# Tuning a minibinder against a bacterial cell wall ligase

The surface this binder covers is a patchwork of loops, strands and helices, where aromatic side chains lie among charged residues and exposed backbone. It belongs to UDP-N-acetylmuramoylalanyl-D-glutamate--2,6-diaminopimelate ligase, a bacterial enzyme of peptidoglycan synthesis.

Target sequence: MKIQDLQNGDLIFVSSQSDIAEAIQRSTGWYNHVAIFFAGWIYHATSKRGVIKEPIDQFLQVDECYAVYACSDIDVKAVWKRAEQHLYKPYNNSFYPDTIGFYCSEYIAEILPIFETIPMQFGDEKEKIAPFWQQYYKELGLAVPLHQPGTNPSQLAQSEKLVYKGRLDD

Starting binder sequence: MTEAEKQAVVEKLQARLMRVIINGFKGYDPMLKEFVREAKAAGYTSRQVRAHITDAYGAALQAAKQ

Modelled complex:
């Protein structure tokens, strides 16, 4: 699909190649980031800038993949207002519940409250906490929030209220 | 590789992702590694492979909701 086919309230899921993107994908699913589209703007919580909006042409990177989902029965005006209300709040880099700020899926779940939390995973059956997350939380000086309530992009994409529209064309 | 052979590779990916999702997707599946290897051997670029996975994953999630 093309950029001009995007509708207000469409969710854009991202698959990236960074070390943290790969760690998220290995524990959760193909997507490592999620954003929402309104009137040519992308609203999302970013690790470096917190909750921002940016033009879609600035958001899109040539080496990324983008999957578009529509939310059924979305109240676009109410969701857009909430997206604006949370602008410039910090990023939640600990992924802890009840922390000031938002990680990417946490922001989307806040403005579009149709998602349930799940116990967070940071590894697999053989290694419950992958080396990337061991180092990540060591650098933060925090315990890994294993099994604490949270969300992730691929989990949001599984909601029965989301309908796959297609991949954005290069 | 022929267009039919390319299409057969994509159909195998779709069917495999569907089974992984139905069985409770647990992150990266070893069969995605096999698909990546097969697609690169067939001449797909890394970008083309990721685009195909992205399409197939979205389609598989949608099919699982029915």
């Amino acid at each position: 699909m093309k950029i001009q086919d995007l509708q207000n309230g469409d969710l854009i899921f991202v698959s990236s190649q960074s070390d943290i993107a790969e760690a998220i994908q290995r524990s959760t699913g193909w997507y490592n980031h999620v954003a929402i589209f309104f009137a040519g703007w992308i609203y999302h919580a970013t690790s470096k800038r917190g909750v921002i909006k940016e033009p879609i042409d600035q958001f899109l990177q040539v080496d990324e993949c983008y999957a578009v989902y529509a939310c059924s029965d979305i109240d676009v005006k109410a969701v857009w207002k909430r997206a604006e209300q949370h602008l410039y709040k910090p990023y939640n880099n600990s992924f802890y519940p009840d922390t000031i700020g938002f990680y990417c899926s946490e922001y989307i779940a806040e403005i579009l409250p149709i998602f349930e939390t799940i116990p967070m995973q940071f590894g697999d059956e053989k290694e419950k906490i992958a080396p990337f997350w061991q180092q990540y939380y060591k650098e933060l000086g925090l315990a890994v929030p294993l099994h604490q309530p949270g969300t992730n992009p691929s989990q949001l994409a599984q909601s029965e209220k989301l309908v796959y529209k297609g991949r954005l064309d290069d | 590789m022929t267009e039919a052979e390319k299409q057969a590779v994509v159909e195998k990916l779709q069917a495999r992702l569907m089974r992984v999702i139905i069985n409770g997707f647990k992150g990266y599946d070893p069969m995605l590694k096999e698909f990546v290897r097969e697609a690169k051997a067939a001449g797909y670029t890394s970008r083309q492979v990721r685009a195909h996975i992205t399409d197939a994953y979205g389609a598989a999630l949608q099919a699982a909701k029915q």

The 66-residue binder initially makes contact mainly through its third helix. Each mutant is built on the best design so far, called the parent sequence. All structures and binding effects here are computed, not measured in a laboratory.

## Mutant 1: G58E

The binder's Gly58, in the third helix, only grazes the target's Tyr31, Tyr69 and Tyr164. Modelling G58E against the target places it below the parent sequence.

Glu58 hydrogen-bonds to Tyr31 and Tyr69, but the binder's Leu61 loses target Ala157, and its Gln62 loses target Val163 and Tyr164. Making room for a side chain probably disturbs the neighbouring helical turn.

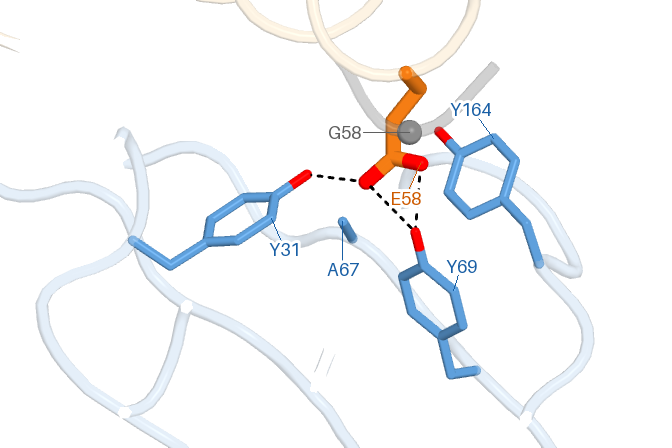
G58E beside target Tyr31, Tyr69 and Tyr164, with the old residue gray, the new one orange and the target's residues blue. Here and below, any dashes link polar atoms that lie close in one sampled model; the description keeps to bonds found in a majority of the models.

## Mutant 2: D55G and K65F

Binder Asp55 forms a salt bridge with target Arg167 and a hydrogen bond with Tyr164. Binder Lys65 hydrogen-bonds to the target backbone at Ala157, Ser159 and Leu162. With D55G and K65F, the complex is predicted to be far less tight than the parent's.

No reliable binding arrangement emerges. Both edits remove polar anchors, and either could be responsible.

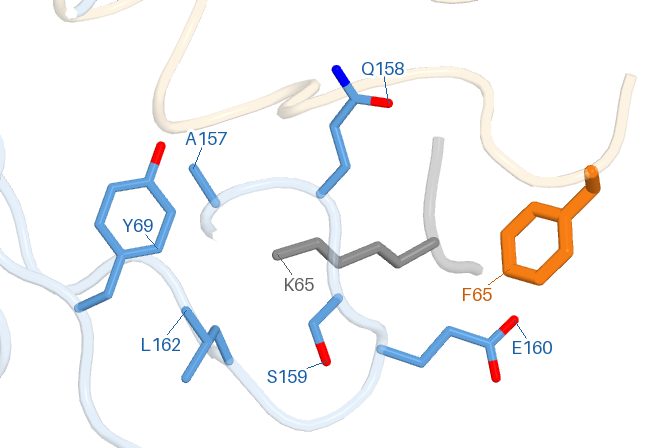
K65F, laid onto the parent's pose, near target Ala157, Ser159 and Leu162.

## Mutant 3: D55L and Q62R

D55L removes the binder's acidic partner for target Arg167, while Q62R replaces a glutamine that touches target Val163 and hydrogen-bonds to the Tyr164 backbone. We'd expect this mutant to bind much more weakly than the parent sequence.

The binder cannot be placed with confidence. Losing the salt bridge may contribute, but the edits' effects cannot be separated.

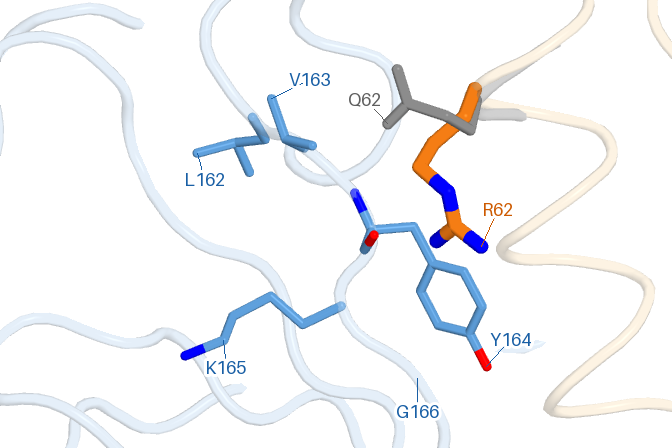
Q62R, laid onto the parent's pose, near target Val163, Tyr164 and Lys165.

## Mutant 4: D55G and L61K

Binder Asp55 engages target Tyr164 and Arg167, and binder Leu61 rests against target Ala157 and Gln158. Set against the parent sequence, the mutant with D55G and L61K shows inferior predicted binding.

Lys61 hydrogen-bonds to the target backbone at Ala157, Ser159 and Leu162, but Gly55 hardly reaches the target, and binder Arg47 loses its salt bridge to target Asp170. Removal of Asp55 is a recurring suspect, though it is never tested alone.

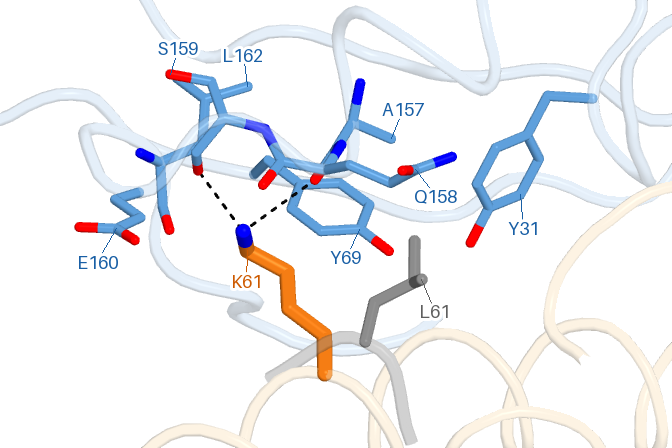
L61K with target Ala157, Gln158, Ser159 and Leu162.

## Mutant 5: Y57L

The binder's Tyr57 lies against target Trp30 and Tyr31. The calculation places Y57L level with the parent sequence, so tyrosine stays.

Leu57 touches the same rings, although binder Tyr28 loses contact with target Arg26. An aliphatic side chain apparently covers this hydrophobic patch about as well as tyrosine does.

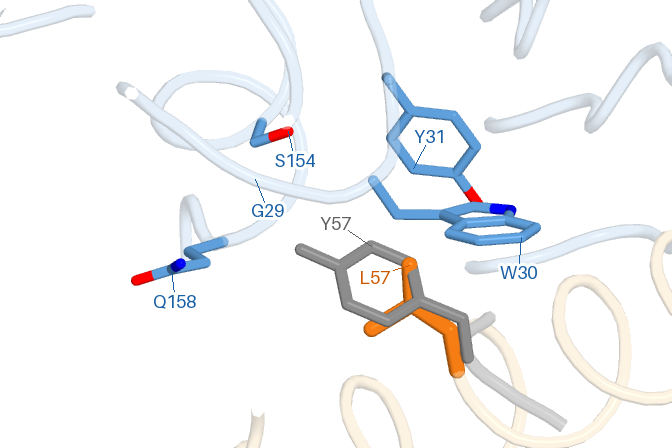
Y57L beside target Trp30 and Tyr31.

## Mutant 6: G58F

G58F puts an aromatic ring where binder Gly58 skims target Tyr31, Tyr69 and Tyr164. The modelled complex holds together far less tightly than the parent's.

There is no dependable structure to inspect. Since glutamate also loses here, the likely problem is space: glycine lets the helix approach the tyrosines closely.

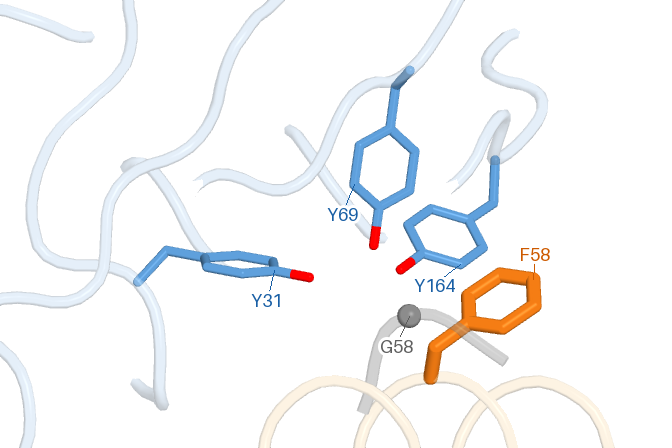
G58F with target Tyr31, Tyr69 and Tyr164.

## Mutant 7: A51R

The binder's Ala51 touches target Arg167. For A51R, we'd expect binding on par with the parent sequence, which is retained.

Arg51 gains a salt bridge to target Asp170 but also brings its positive charge close to Arg167. Attraction and repulsion may roughly cancel.

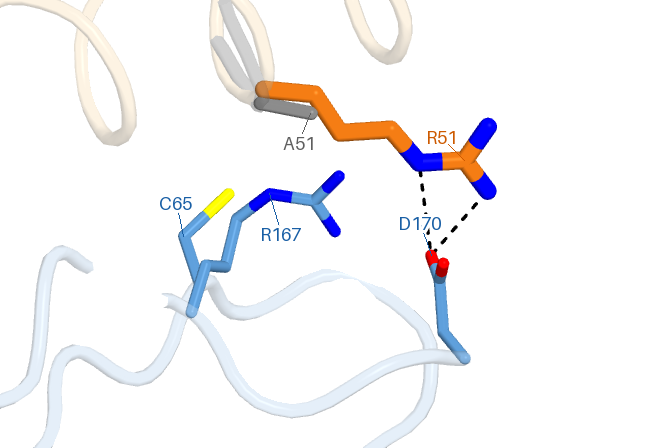
A51R near target Arg167 and Asp170.

## Mutant 8: R47K and Q62I

Binder Arg47 pairs with target Asp170 and hydrogen-bonds to the backbone of target Val62. The binder's own Gln62 bonds to the backbone of target Tyr164. Compared with the parent sequence, R47K with Q62I gives inferior computed binding.

Lys47 keeps the salt bridge and Ile62 leans on Tyr164, but neither bonds to the backbone. Those missing hydrogen bonds plausibly explain the decline, with each edit's share unknown.

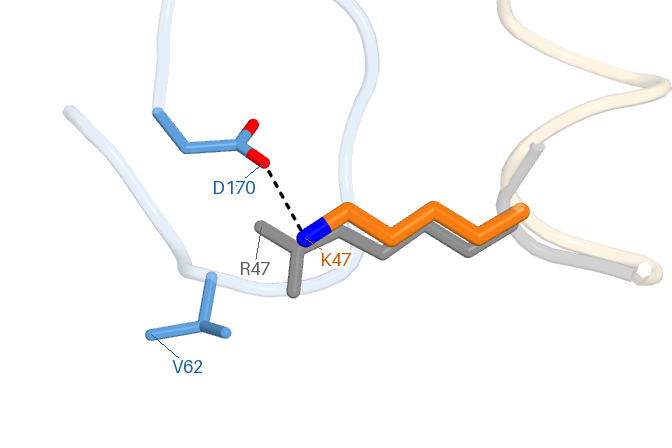
R47K with target Val62 and Asp170.

## Mutant 9: A51N

A51N swaps the binder's small methyl group, next to target Arg167, for a neutral amide. The prediction puts it level with the parent sequence, and alanine stays.

Asn51 keeps that contact and hydrogen-bonds to target Asp170. The new bond may only repay the cost of taking polar groups away from water.

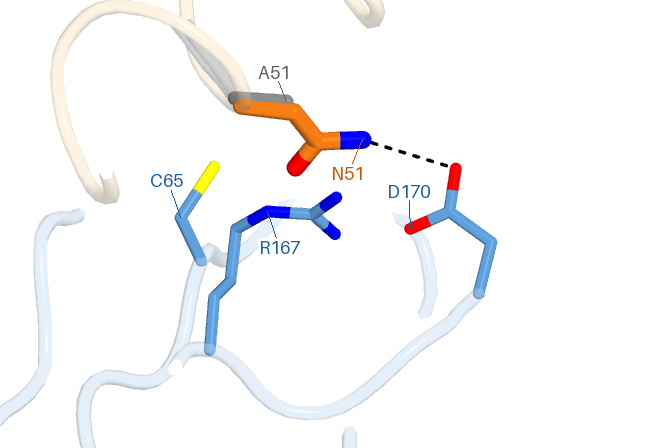
A51N beside target Arg167 and Asp170.

## Mutant 10: Y57W

Y57W enlarges the binder ring that meets target Trp30 and Tyr31. This complex is predicted to be tighter than the parent's, and the mutant becomes the parent sequence.

Trp57 keeps those contacts and extends to target Gly29. Binder Tyr28 also reaches Gly29, and binder Thr54 meets target Ala67. The broad indole probably covers surface that tyrosine and leucine leave open.

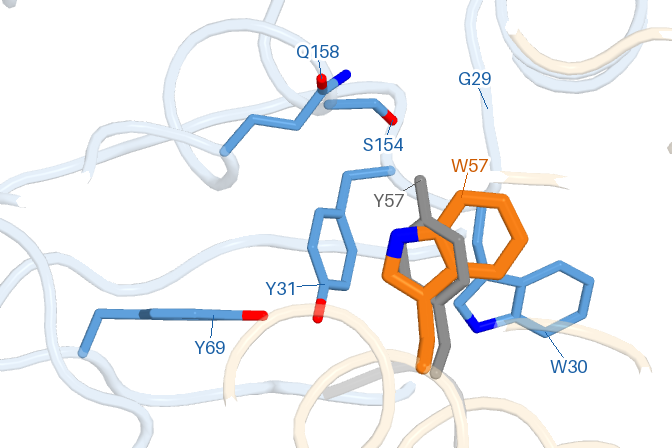
Y57W with target Gly29, Trp30 and Tyr31.

## Mutant 11: K33D

Lys33, in the binder's second helix, has no lasting contact with the target. For K33D, we'd expect weaker binding than the parent sequence offers.

Asp33 forms a salt bridge with target Arg26, while binder Tyr28 trades its contact with target Gly29 for a backbone hydrogen bond to Arg26. These contacts do not explain the loss. One possibility is repulsion from the binder's Asp29, a helical turn away.

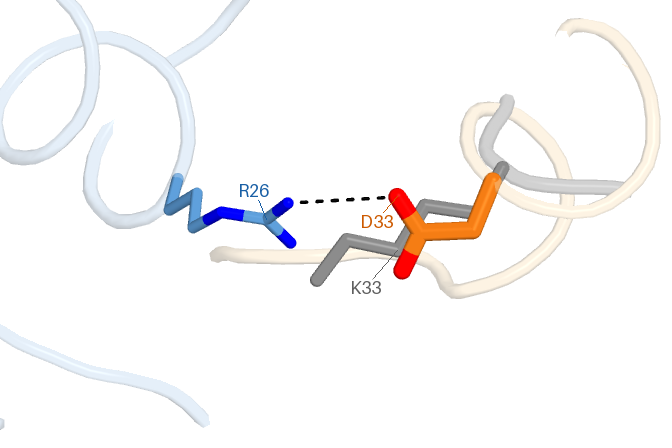
K33D near target Arg26.

## Mutant 12: R50E

Binder Arg50, in the third helix, hydrogen-bonds to target Ser15 and lies along Gln17 and Trp30. When R50E is set against the parent sequence, predicted binding is about the same, so arginine stays.

Glu50 hydrogen-bonds to Gln17 and still touches Trp30, while binder Tyr28 gains bonds to the target backbone at Arg26 and Thr28. Tolerance of a charge reversal suggests that positive charge is dispensable here.

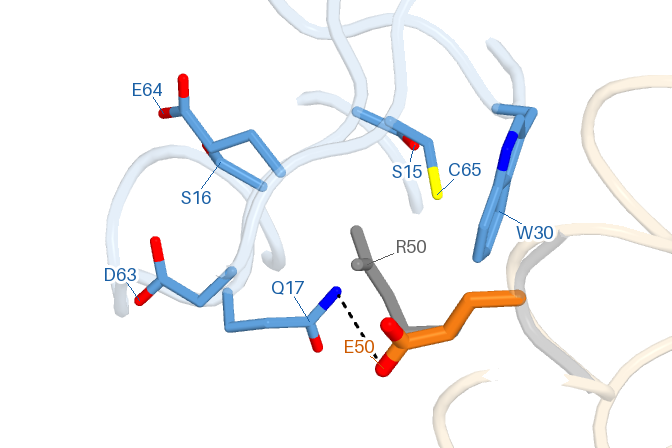
R50E with target Ser15, Gln17 and Trp30.

## Mutant 13: K65R

Binder Lys65 bonds to the target backbone at Ala157, Ser159 and Leu162 and rests along Gln158 through Glu160. Modelling ranks K65R alongside the parent sequence, and lysine is kept.

Arg65 preserves the hydrogen bonds without the close packing, and binder Leu61 picks up target Tyr69. Either positively charged donor seems to suit these backbone carbonyls.

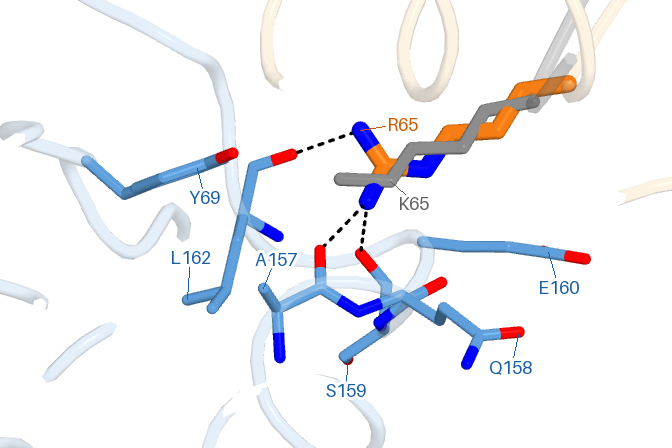
K65R beside target Ala157, Ser159 and Leu162.

## Mutant 14: A51M

A51M lengthens the binder side chain touching target Arg167. The modelled complex is about as tight as the parent's, and the edit is not kept.

Met51 still contacts Arg167, while binder Thr54 loses target Ala67 and binder Asp55 loses its hydrogen bond to target Tyr164. With arginine and asparagine also making little difference, this position appears permissive.

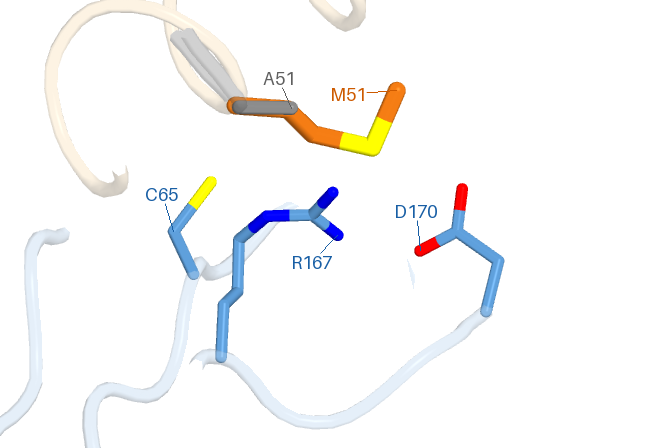
A51M near target Cys65, Arg167 and Asp170.

## Mutant 15: D29N and K33D

In the second helix, binder Asp29 sits near the similarly negative target Asp124, while binder Lys33 has no stable partner. For D29N with K33D, we'd expect stronger binding than the parent's. Both edits enter the parent sequence.

Asn29 nestles against target Arg26 and hydrogen-bonds to its backbone, and Asp33 forms a salt bridge with its side chain. Because K33D alone loses ground, the gain probably depends on D29N, which replaces a repelled charge with a hydrogen bond donor.

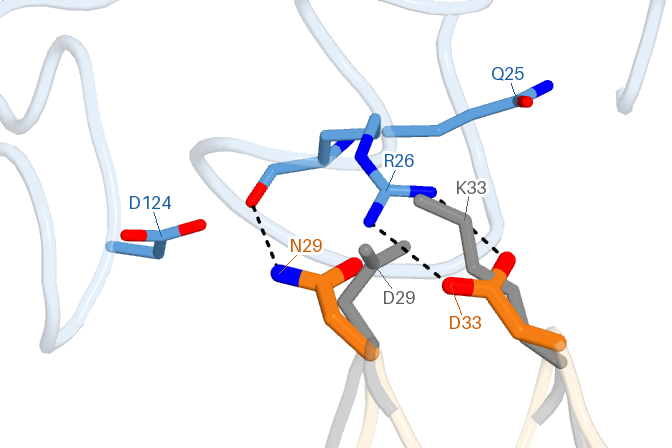
D29N and K33D with target Gln25, Arg26 and Asp124.

## Mutant 16: D33K

D33K restores lysine where binder Asp33 pairs with target Arg26, leaving binder Asn29 in place. Against the parent sequence, its computed binding is indistinguishable, so Asp33 remains.

The salt bridge disappears, while binder Thr54 and Asp55 regain their contacts with target Ala67 and Tyr164, respectively. This reversion isolates D29N and suggests that it supplies most of the pair's benefit.

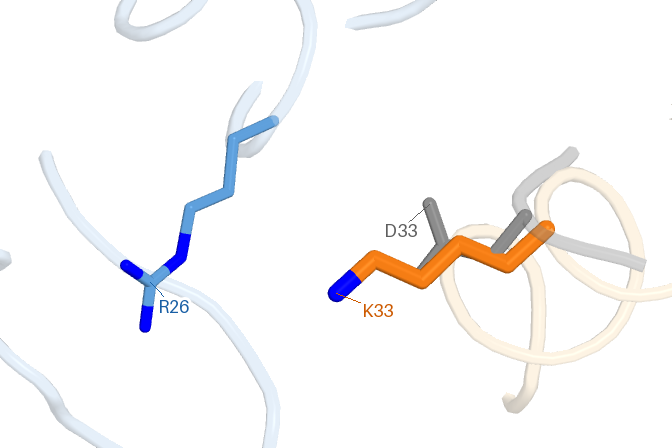
D33K near target Arg26.

## Mutant 17: L32R

Leu32, in the binder's second helix, touches target Trp30. The calculation places L32R above the parent sequence, and the edit is carried forward.

Arg32 keeps that contact and adds a salt bridge to target Glu22 and a hydrogen bond to Gln25. Its long chain seems to stand in for leucine, while the gains at its tip outweigh repulsion from target Arg26. Elsewhere, binder Asn29 bonds to target Asp124, binder Trp57 reaches target Ser154, and binder Arg50 exchanges bonds to target Ser15 and Ser16 for bonding to Gln17.

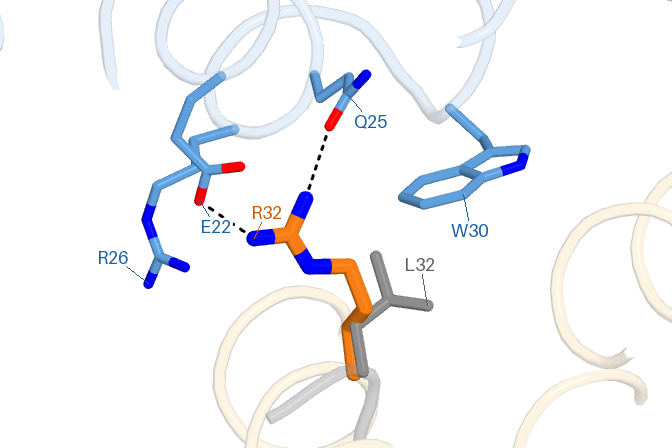
L32R with target Glu22, Gln25, Arg26 and Trp30.

## Mutant 18: R50H

Binder Arg50 now hydrogen-bonds to target Gln17 and the Asp63 backbone, and touches Trp30. The R50H complex is predicted to be about as tight as the parent's, so arginine is retained.

His50 gives up those bonds but fits against target Ser15, Gln17, Trp30 and Cys65. Every residue tried here touches Trp30, which may matter more than any particular hydrogen bond.

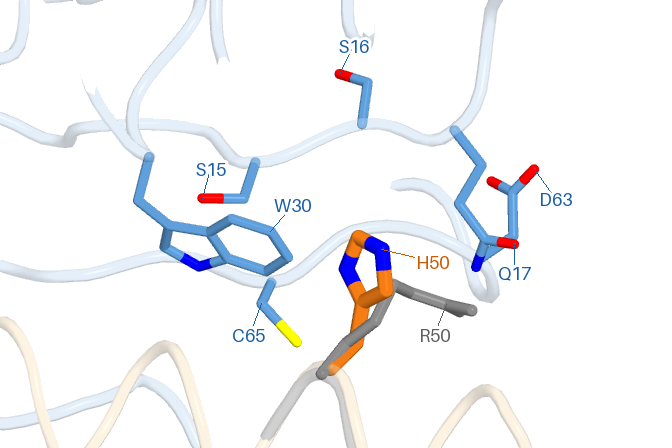
R50H beside target Ser15, Gln17, Trp30 and Cys65.

## The resulting design

The best design is mutant 17, carrying D29N, L32R, K33D and Y57W. Its predicted binding is far better than the starting binder's, and its interface is modelled with confidence.

Final binder sequence: MTEAEKQAVVEKLQARLMRVIINGFKGYNPMRDEFVREAKAAGYTSRQVRAHITDAWGAALQAAKQ

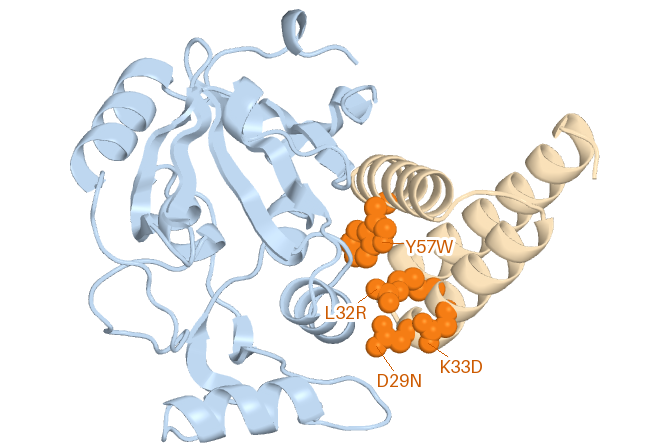
The final complex, with the target pale blue, the binder pale orange and the side chains changed from the start shown as orange spheres.

## What this target wants from a binder

The predictions favor a third helix that covers the target's Trp30 and Tyr31 patch with binder Ile53, Thr54 and a broad tryptophan at 57, next to glycine at 58. Polar anchors flank this core: binder Arg47 pairs with target Asp170, binder Asp55 with target Arg167, and lysine or arginine at 65 with the target backbone around Ser159.

On the second helix, they favor neutral asparagine at 29, near target Asp124, and arginine at 32, reaching target Glu22 and Gln25. Binder positions 50 and 51 tolerate varied chemistry, and 33 accepts lysine or aspartate once Asn29 is present.

The predictions argue against bulk at binder position 58 and against aspartate at both 29 and 33. Replacing the binder's Asp55 or Gln62 also looks risky, although that evidence comes only from paired edits.